Designing a nanobody against a multiphosphoryl transfer protein

The target is a multiphosphoryl transfer protein, or possibly one domain of it, from an unclassified Chloroflexota bacterium. The site is mostly helical surface, and the binder is a nanobody, numbered sequentially along its chain.

Target sequence: MTSHDLVFRDRYGLHPRAAMRIQQTAGAFRSRVTIQSVTAGGAPVEARSMISLVSAGIRQGDTIRLAAEGEDEAAAVAALRALIEQGVCHP

Starting nanobody: EVQLVESGGGLVQAGGSLRLSCAASGSFGEIGYMGWYRQAPGKQRVVVASINSGGIPEYSNSVKGRFTISRDNAKNTVYLQMNSLKPEDTAVYYCWLLDFDYDEYWGQGTQVTVSS

Computed backbone of the complex, before any changes:
């Protein structure tokens, strides 16, 4: 398992358009990818689930934890980290 | 111009059922998701259900087992069958569409009121 903590960067939080970008990126990998709000303290949610992502309560400036487990876990975390560090839809 | 037109809202007693419909028209990309959000008075708009291009539904925990989302691909229409309605289901229900070009569209909303 590979994990990385970073600040979520989207002015409007994890809204549906941002969630779809994250879901599509995570879906390109074989590894199971989760996102967790460290700030809010909730459980990790599946990055491939639209409902779970938009329900996670993740906002601009929250610290989140990306985690992936599988054969391409490092590549999955790196791709999602790059997407989120740029601001997913609204930097 | 893209339009999402909701119908089927109304007033119903607790324990009752309603079926919402939403038809999408206009020039949008290939549909990735269609679904339903709701906004109760004084609260944030929250997701209720979604259905992807492959017909796979997802539901929020608050409606699982009571609501069923479905779609008619030929008509670009999504439906929400709402059973066992509770007063806490009272909200404006918004249809939404997210295409694979990452363009997001919202309906104007339909009021659902569940009386005790």
């Amino acid at each position: 398992m590979t994990s990385h903590d970073l600040v979520f960067r989207d002015r409007y939080g994890l809204h549906p358009r941002a969630a779809m970008r994250i879901q599509q990126t995570a879906g390109a990998f074989r590894s199971r990818v989760t996102i967790q709000s460290v700030t809010a303290g909730g459980a990790p949610v599946e990055a491939r689930s639209m409902i779970s992502l938009v329900s996670a309560g993740i906002r601009q400036g929250d610290t989140i934890r990306l985690a992936a487990e599988g054969e391409d876990e490092a590549a999955a975390v790196a791709a999602l980290r790059a997407l989120i560090e740029q601001g997913v839809c609204h930097p | 111009e893209v339009q999402l037109v909701e119908s089927g809202g109304g007033l119903v007693q607790a324990g009752g059922s309603l079926r919402l419909s939403c038809a999408a028209s206009g020039s949008f990309g290939e549909i990735g998701y269609m679904g339903w959000y709701r906004q109760a008075p004084g609260k944030q708009r929250v997701v209720v259900a979604s259905i992807n291009s492959g017909g796979i539904p997802e539901y929020s925990n608050s409606v699982k087992g009571r609501f069923t989302i479905s779609r008619d691909n030929a008509k670009n229409t999504v439906y929400l069958q709402m059973n066992s309605l509770k007063p806490e289901d009272t909200a404006v229900y918004y249809c939404w569409l997210l295409d694979f070009d990452y363009d997001e569209y919202w309906g104007q909303g339909t009021q659902v009121t569940v009386s005790s």

One helical stretch of the target presents P16, R17, M20, R21, Q23 and Q24. Another presents M50, I51, V54 and S55, with S49 in the adjoining loop. All structures here are modeled, and every verdict on binding is computed rather than measured. Each candidate is made from, and compared with, the best design so far, called the parent sequence. Mutations are always in the binder.

1. Up, down, or flat: how does Y33->W/E58->Y affect binding? Prediction: down, and far down. In the parent sequence, Y33 of CDR1 rests on target M20 and M50. E58 of CDR2 lies against target S49 and I51 and hydrogen-bonds to S49 and the backbone of M50. The candidate cannot be placed reliably on the target. Added bulk or lost hydrogen bonds could each be responsible, and the pair is dropped.

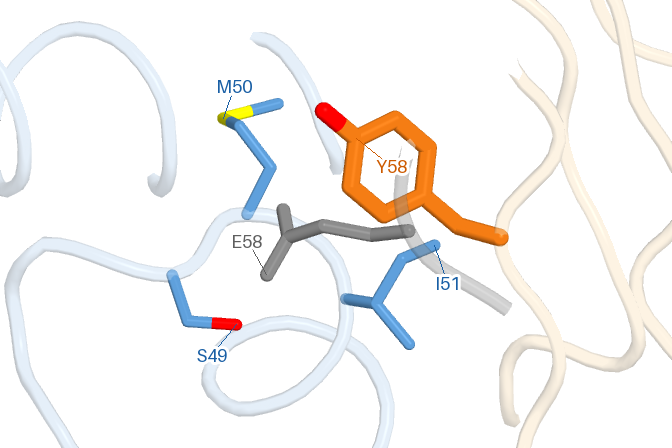
E58->Y beside target S49, M50 and I51, with the old side chain in gray, the new one in orange and target residues in blue. Only one of the repeated predictions is pictured each time, with dashes for its possible hydrogen bonds; the description keeps to bonds found in a majority of the models.

2. Does Y102->D/E104->S improve binding to the target? Prediction: no, it makes binding worse. Both positions are in CDR3, where Y102 covers target R17, M20 and R21, and E104 meets target P16. An aspartate near arginines may sound attractive, but both replacements are shorter and offer less surface for packing. No dependable pose emerges, and the parent sequence stays.

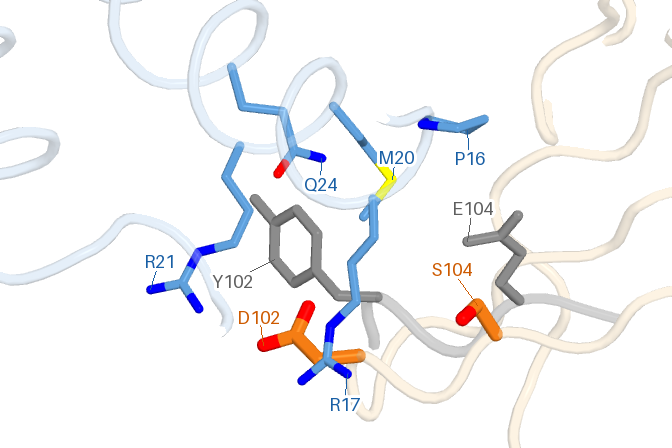
Y102->D/E104->S with target P16, R17, M20, R21 and Q24.

3. Does Y33->W/E104->W leave binding unchanged? Prediction: no, binding goes down sharply. Large indole rings replace the side chains that meet the target's two methionines and P16, and the model finds no convincing arrangement. Both candidates carrying W33 fare badly, which suggests limited room there, though neither tests it alone. Neither mutation is kept.

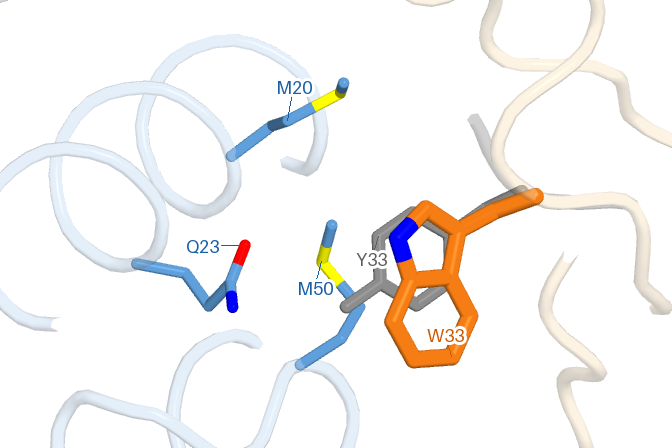
Y33->W, with the candidate laid onto the earlier design's pose, near target M20, Q23 and M50.

4. Might G29->S/E58->D make this nanobody a weaker binder? Prediction: yes, a weaker binder, so the pair is set aside. G29 in CDR1 has no steady contact with the target, although glycine can matter for loop shape. Aspartate keeps the charge of E58 but is one carbon shorter, and may not reach target S49 and the M50 backbone. The pose is uncertain, and either mutation could be the cause.

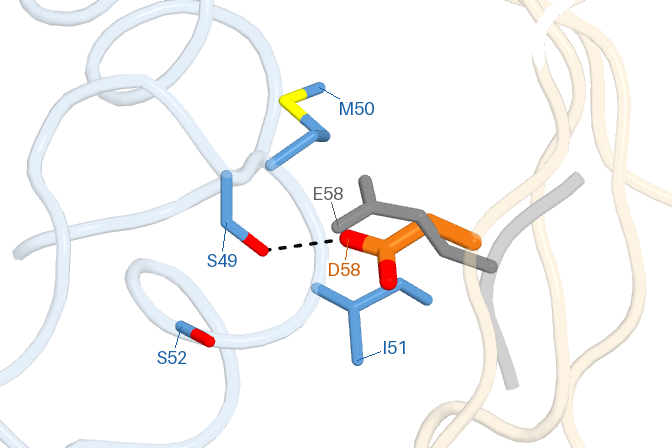
E58->D with target S49, M50, I51 and S52.

5. Judge L98->D/Y102->D: does binding to the target drop? Prediction: yes, it drops. L98 in CDR3 lies against target R17 and M20, which Y102 also touches. With two short carboxylates in their place, the candidate has no trustworthy pose and is discarded. A likely reading is that charge complementary to the arginines cannot make up for lost nonpolar cover over M20.

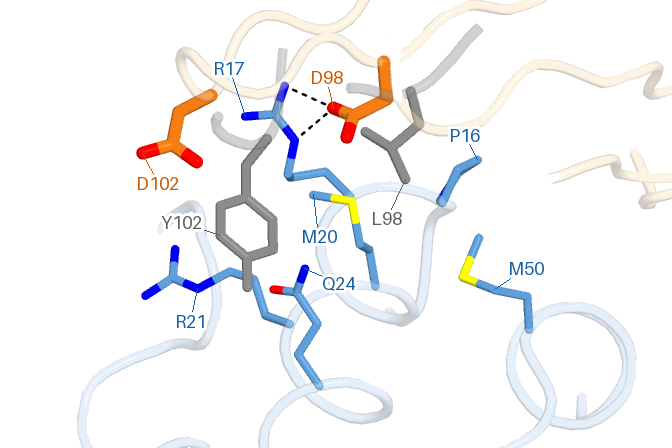
L98->D/Y102->D with target P16, R17, M20, R21, Q24 and M50.

6. Is Y102->W deleterious to binding? Prediction: yes, deleterious. Tyrosine spans target R17, M20 and R21, whereas the tryptophan candidate cannot be positioned with confidence. This single mutation suggests that being aromatic is not enough here, and that tyrosine's size or hydroxyl also matters. Y102 stays.

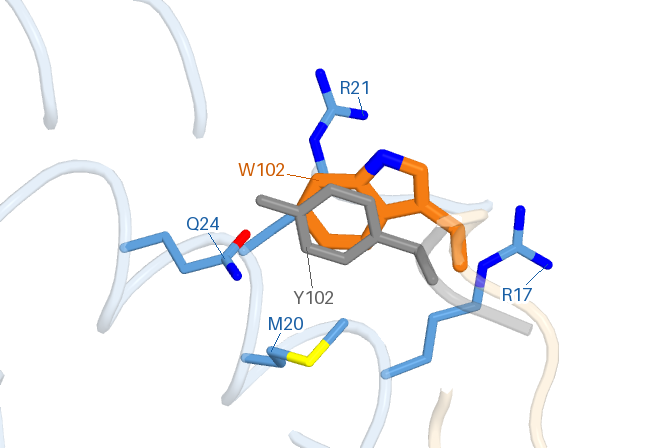
Y102->W with target R17, M20, R21 and Q24.

7. Which way does E104->L move binding: up, down, or flat? Prediction: up. Leucine touches target P16 just as glutamate does, while binder Y102 loses its packing against target R17. The gain may therefore lie in the character of the contact, since a hydrocarbon side chain suits proline's nonpolar ring better than a charged one. This candidate becomes the parent sequence.

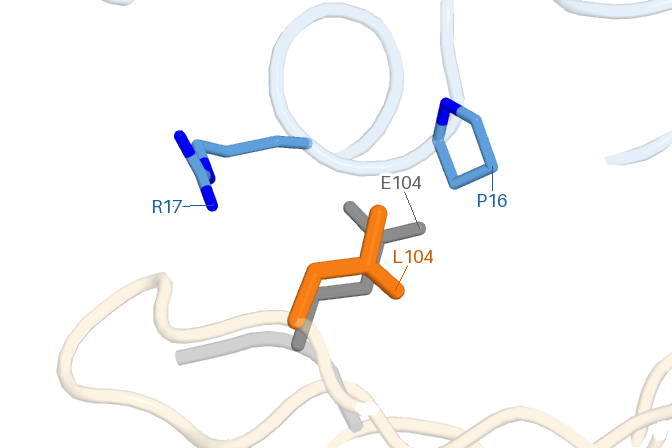
E104->L with target P16 and R17.

8. Does L98->K improve binding? Prediction: no, it makes binding far worse. In the current parent sequence, L98 nestles among target P16, R17 and M20. Lysine brings a positive charge into this largely nonpolar contact, close to an arginine, which plausibly explains why no reliable complex is found. L98 is retained.

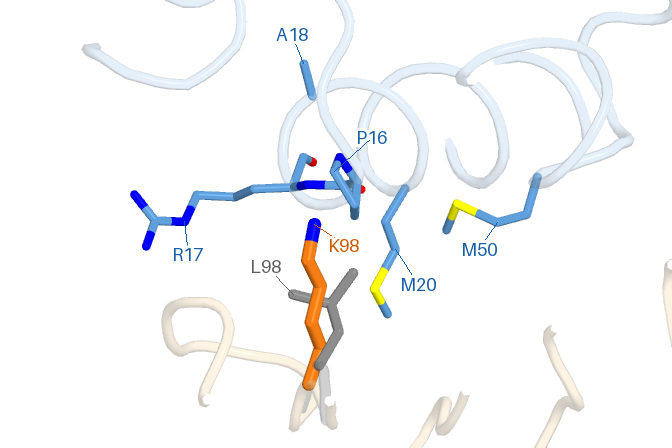
L98->K, with the candidate laid onto the earlier design's pose, near target P16, R17, A18, M20 and M50.

9. Is binding unchanged by Y33->F/W96->D? Prediction: no, binding goes up. F33 keeps the tyrosine's contacts with target M20 and M50 and also reaches Q23. At position 96 in CDR3, tryptophan leans on target P16 and M50, but aspartate only grazes P16. Removing a hydroxyl may suit the methionines, and removing the indole may let neighbors settle closer, but neither mutation can be credited separately. Both enter the parent sequence.

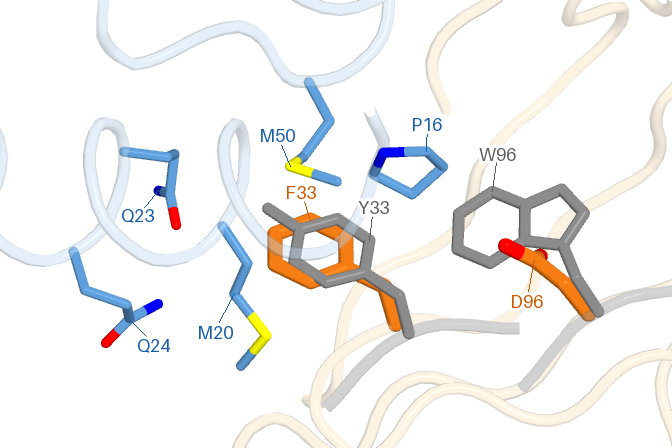
Y33->F/W96->D with target P16, M20, Q23, Q24 and M50.

10. Would you expect S50->V to make a weaker binder? Prediction: not weaker, just about equivalent. Binder S50 in CDR2 sits against target I51, while valine only brushes target M50 and I51. Binder E58 gains a hydrogen bond to the I51 backbone, with no evident net benefit. The position seems to tolerate a small nonpolar side chain, but the parent sequence keeps serine.

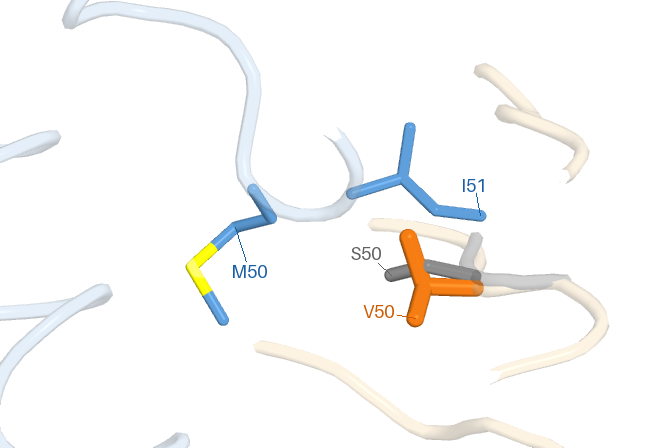
S50->V with target M50 and I51.

11. Consider L104->A: does binding drop? Prediction: yes, it drops steeply. L104 now lies against both target P16 and R17. Alanine loses P16 and scarcely reaches R17. Taken with the earlier glutamate, this suggests that the position needs length as well as nonpolar character, so leucine stays.

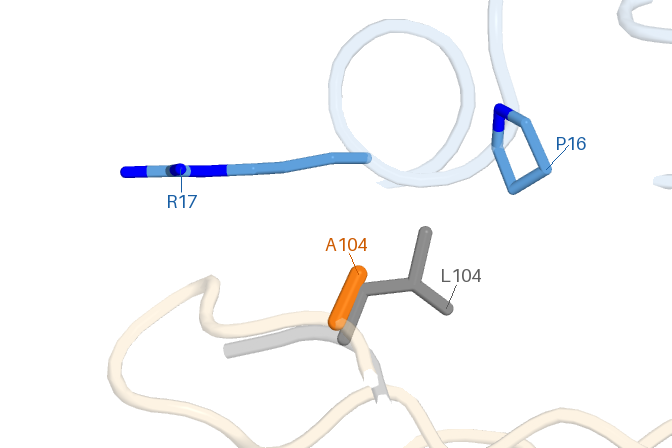
L104->A with target P16 and R17.

12. Is F33->V/S50->D deleterious to binding? Prediction: yes, strongly deleterious. Valine removes the ring that spans target M20, Q23 and M50, and aspartate puts a charge where serine meets the hydrophobic target I51. Either could be costly, and the lack of a credible pose leaves their shares unknown. Both are dropped.

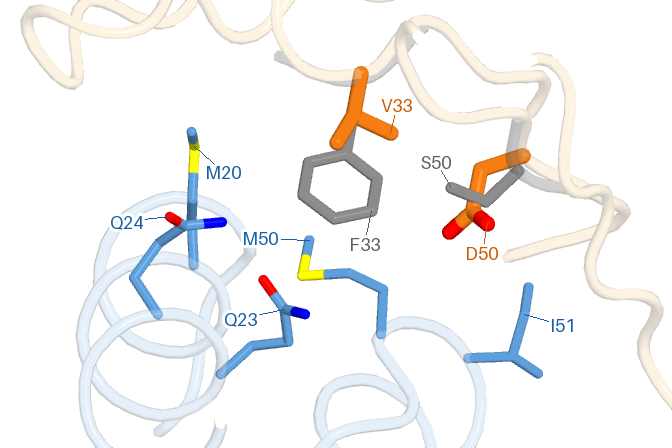
F33->V/S50->D, with the candidate laid onto the earlier design's pose, near target M20, Q23, Q24, M50 and I51.

13. Up, down, or flat: what does G32->F/D96->F do to binding? Prediction: down, by a wide margin. G32 in CDR1 makes only glancing contact with target M20, as D96 does with P16. With two added rings the model settles on no clear pose. Crowding or a distorted CDR1 is a possible cause, since light contact need not mean spare room. The parent sequence stands.

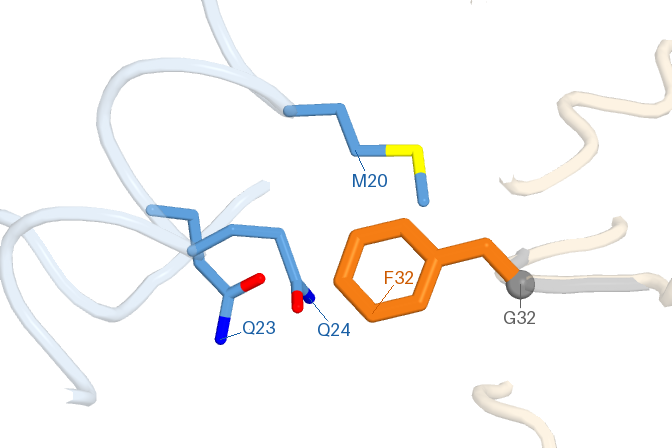
G32->F, with the candidate laid onto the earlier design's pose, near target M20, Q23 and Q24.

14. Does Y102->R improve binding to the target? Prediction: no, it makes binding much worse. In this parent sequence, Y102 hydrogen-bonds to target R17 through its backbone and lies across M20, R21 and Q24. Arginine removes the ring and sets a positive charge beside two target arginines, so repulsion may contribute. As with the aspartate and tryptophan candidates, the pose is unreliable, and tyrosine remains.

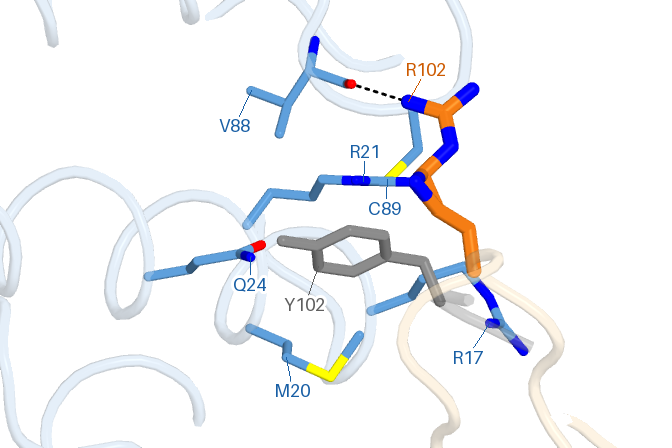
Y102->R with target R17, M20, R21, Q24, V88 and C89.

15. Does D99->Y leave binding as it is? Prediction: no, binding goes down heavily. D99 in CDR3 hardly contacts target M20, yet the tyrosine candidate has no secure placement. The contacts do not explain this. The aspartate may help shape the loop between L98 and F100, and it is kept.

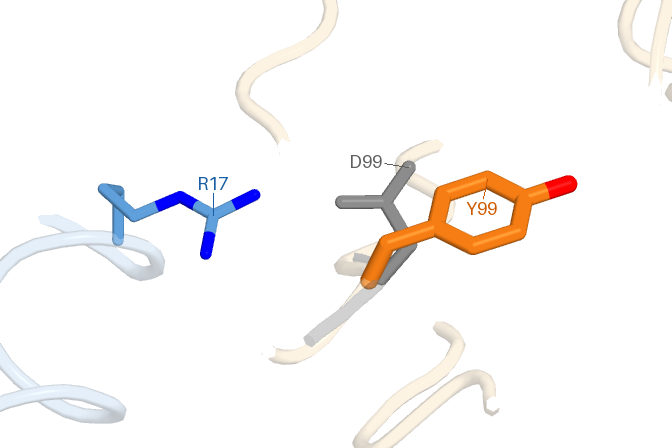
D99->Y with target R17.

16. Could S50->F make this a weaker binder? Prediction: yes, a far weaker binder. Serine touches only target I51, whereas phenylalanine reaches target M50, I51 and V54, and binder E58 again gains a hydrogen bond to the I51 backbone. These added contacts do not account for the loss. Since serine and valine fare alike, the larger ring may strain the fit, and it is not adopted.

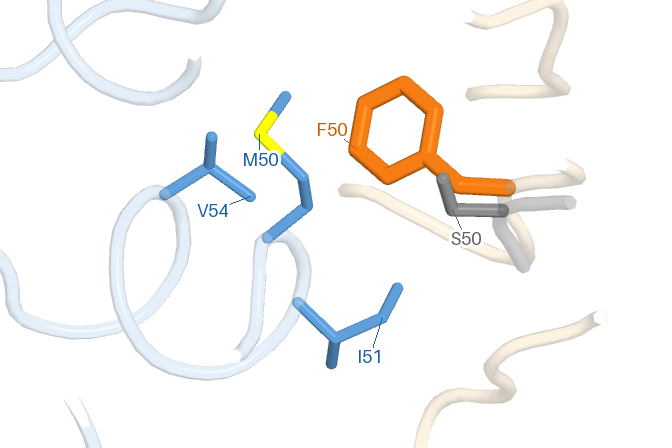
S50->F with target M50, I51 and V54.

The best design overall is candidate 9, which carries Y33->F/W96->D/E104->L. It is predicted to bind far better than the starting nanobody, and its modeled interface is moderately confident.

Final nanobody: EVQLVESGGGLVQAGGSLRLSCAASGSFGEIGFMGWYRQAPGKQRVVVASINSGGIPEYSNSVKGRFTISRDNAKNTVYLQMNSLKPEDTAVYYCDLLDFDYDLYWGQGTQVTVSS

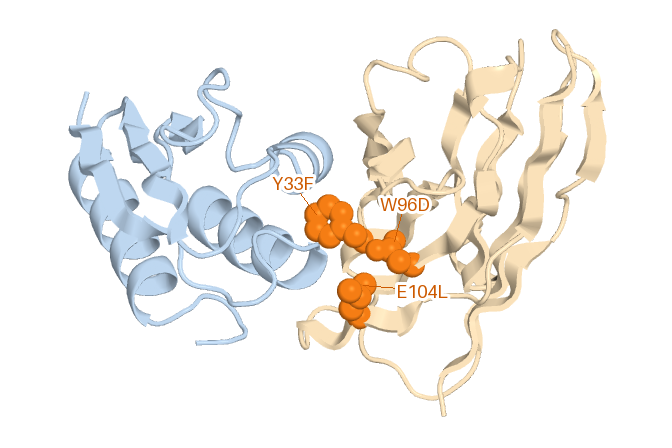
The whole final complex, with the target in pale blue, the binder in pale orange and the side chains that differ from the start as orange spheres.

So what does this target want from a binder? The predictions favor well-fitted, largely nonpolar cover over target P16, M20 and M50. That means leucines at binder positions 98 and 104 against P16 and R17, and phenylalanine at 33 across the two methionines, a choice favored together with aspartate at 96. Tyrosine is preferred at 102, lying over M20, R21 and Q24. Binder F100 adds contact with M20, and framework Y37 and V47 meet P16 and the I51/V54 patch respectively, though these three are never varied.

Around target S49 and I51, the predictions favor a small, uncharged residue at binder position 50 and keeping the hydrogen-bonding E58, although its replacements appear only in pairs. They disfavor a positive charge at 98 or 102, tryptophan at 102, alanine at 104, phenylalanine at 50 and tyrosine at 99. Less certainly, because the mutations come paired, they also argue against aspartate at 50, 98 or 102, tryptophan or valine at 33, and added rings at 32 and 96.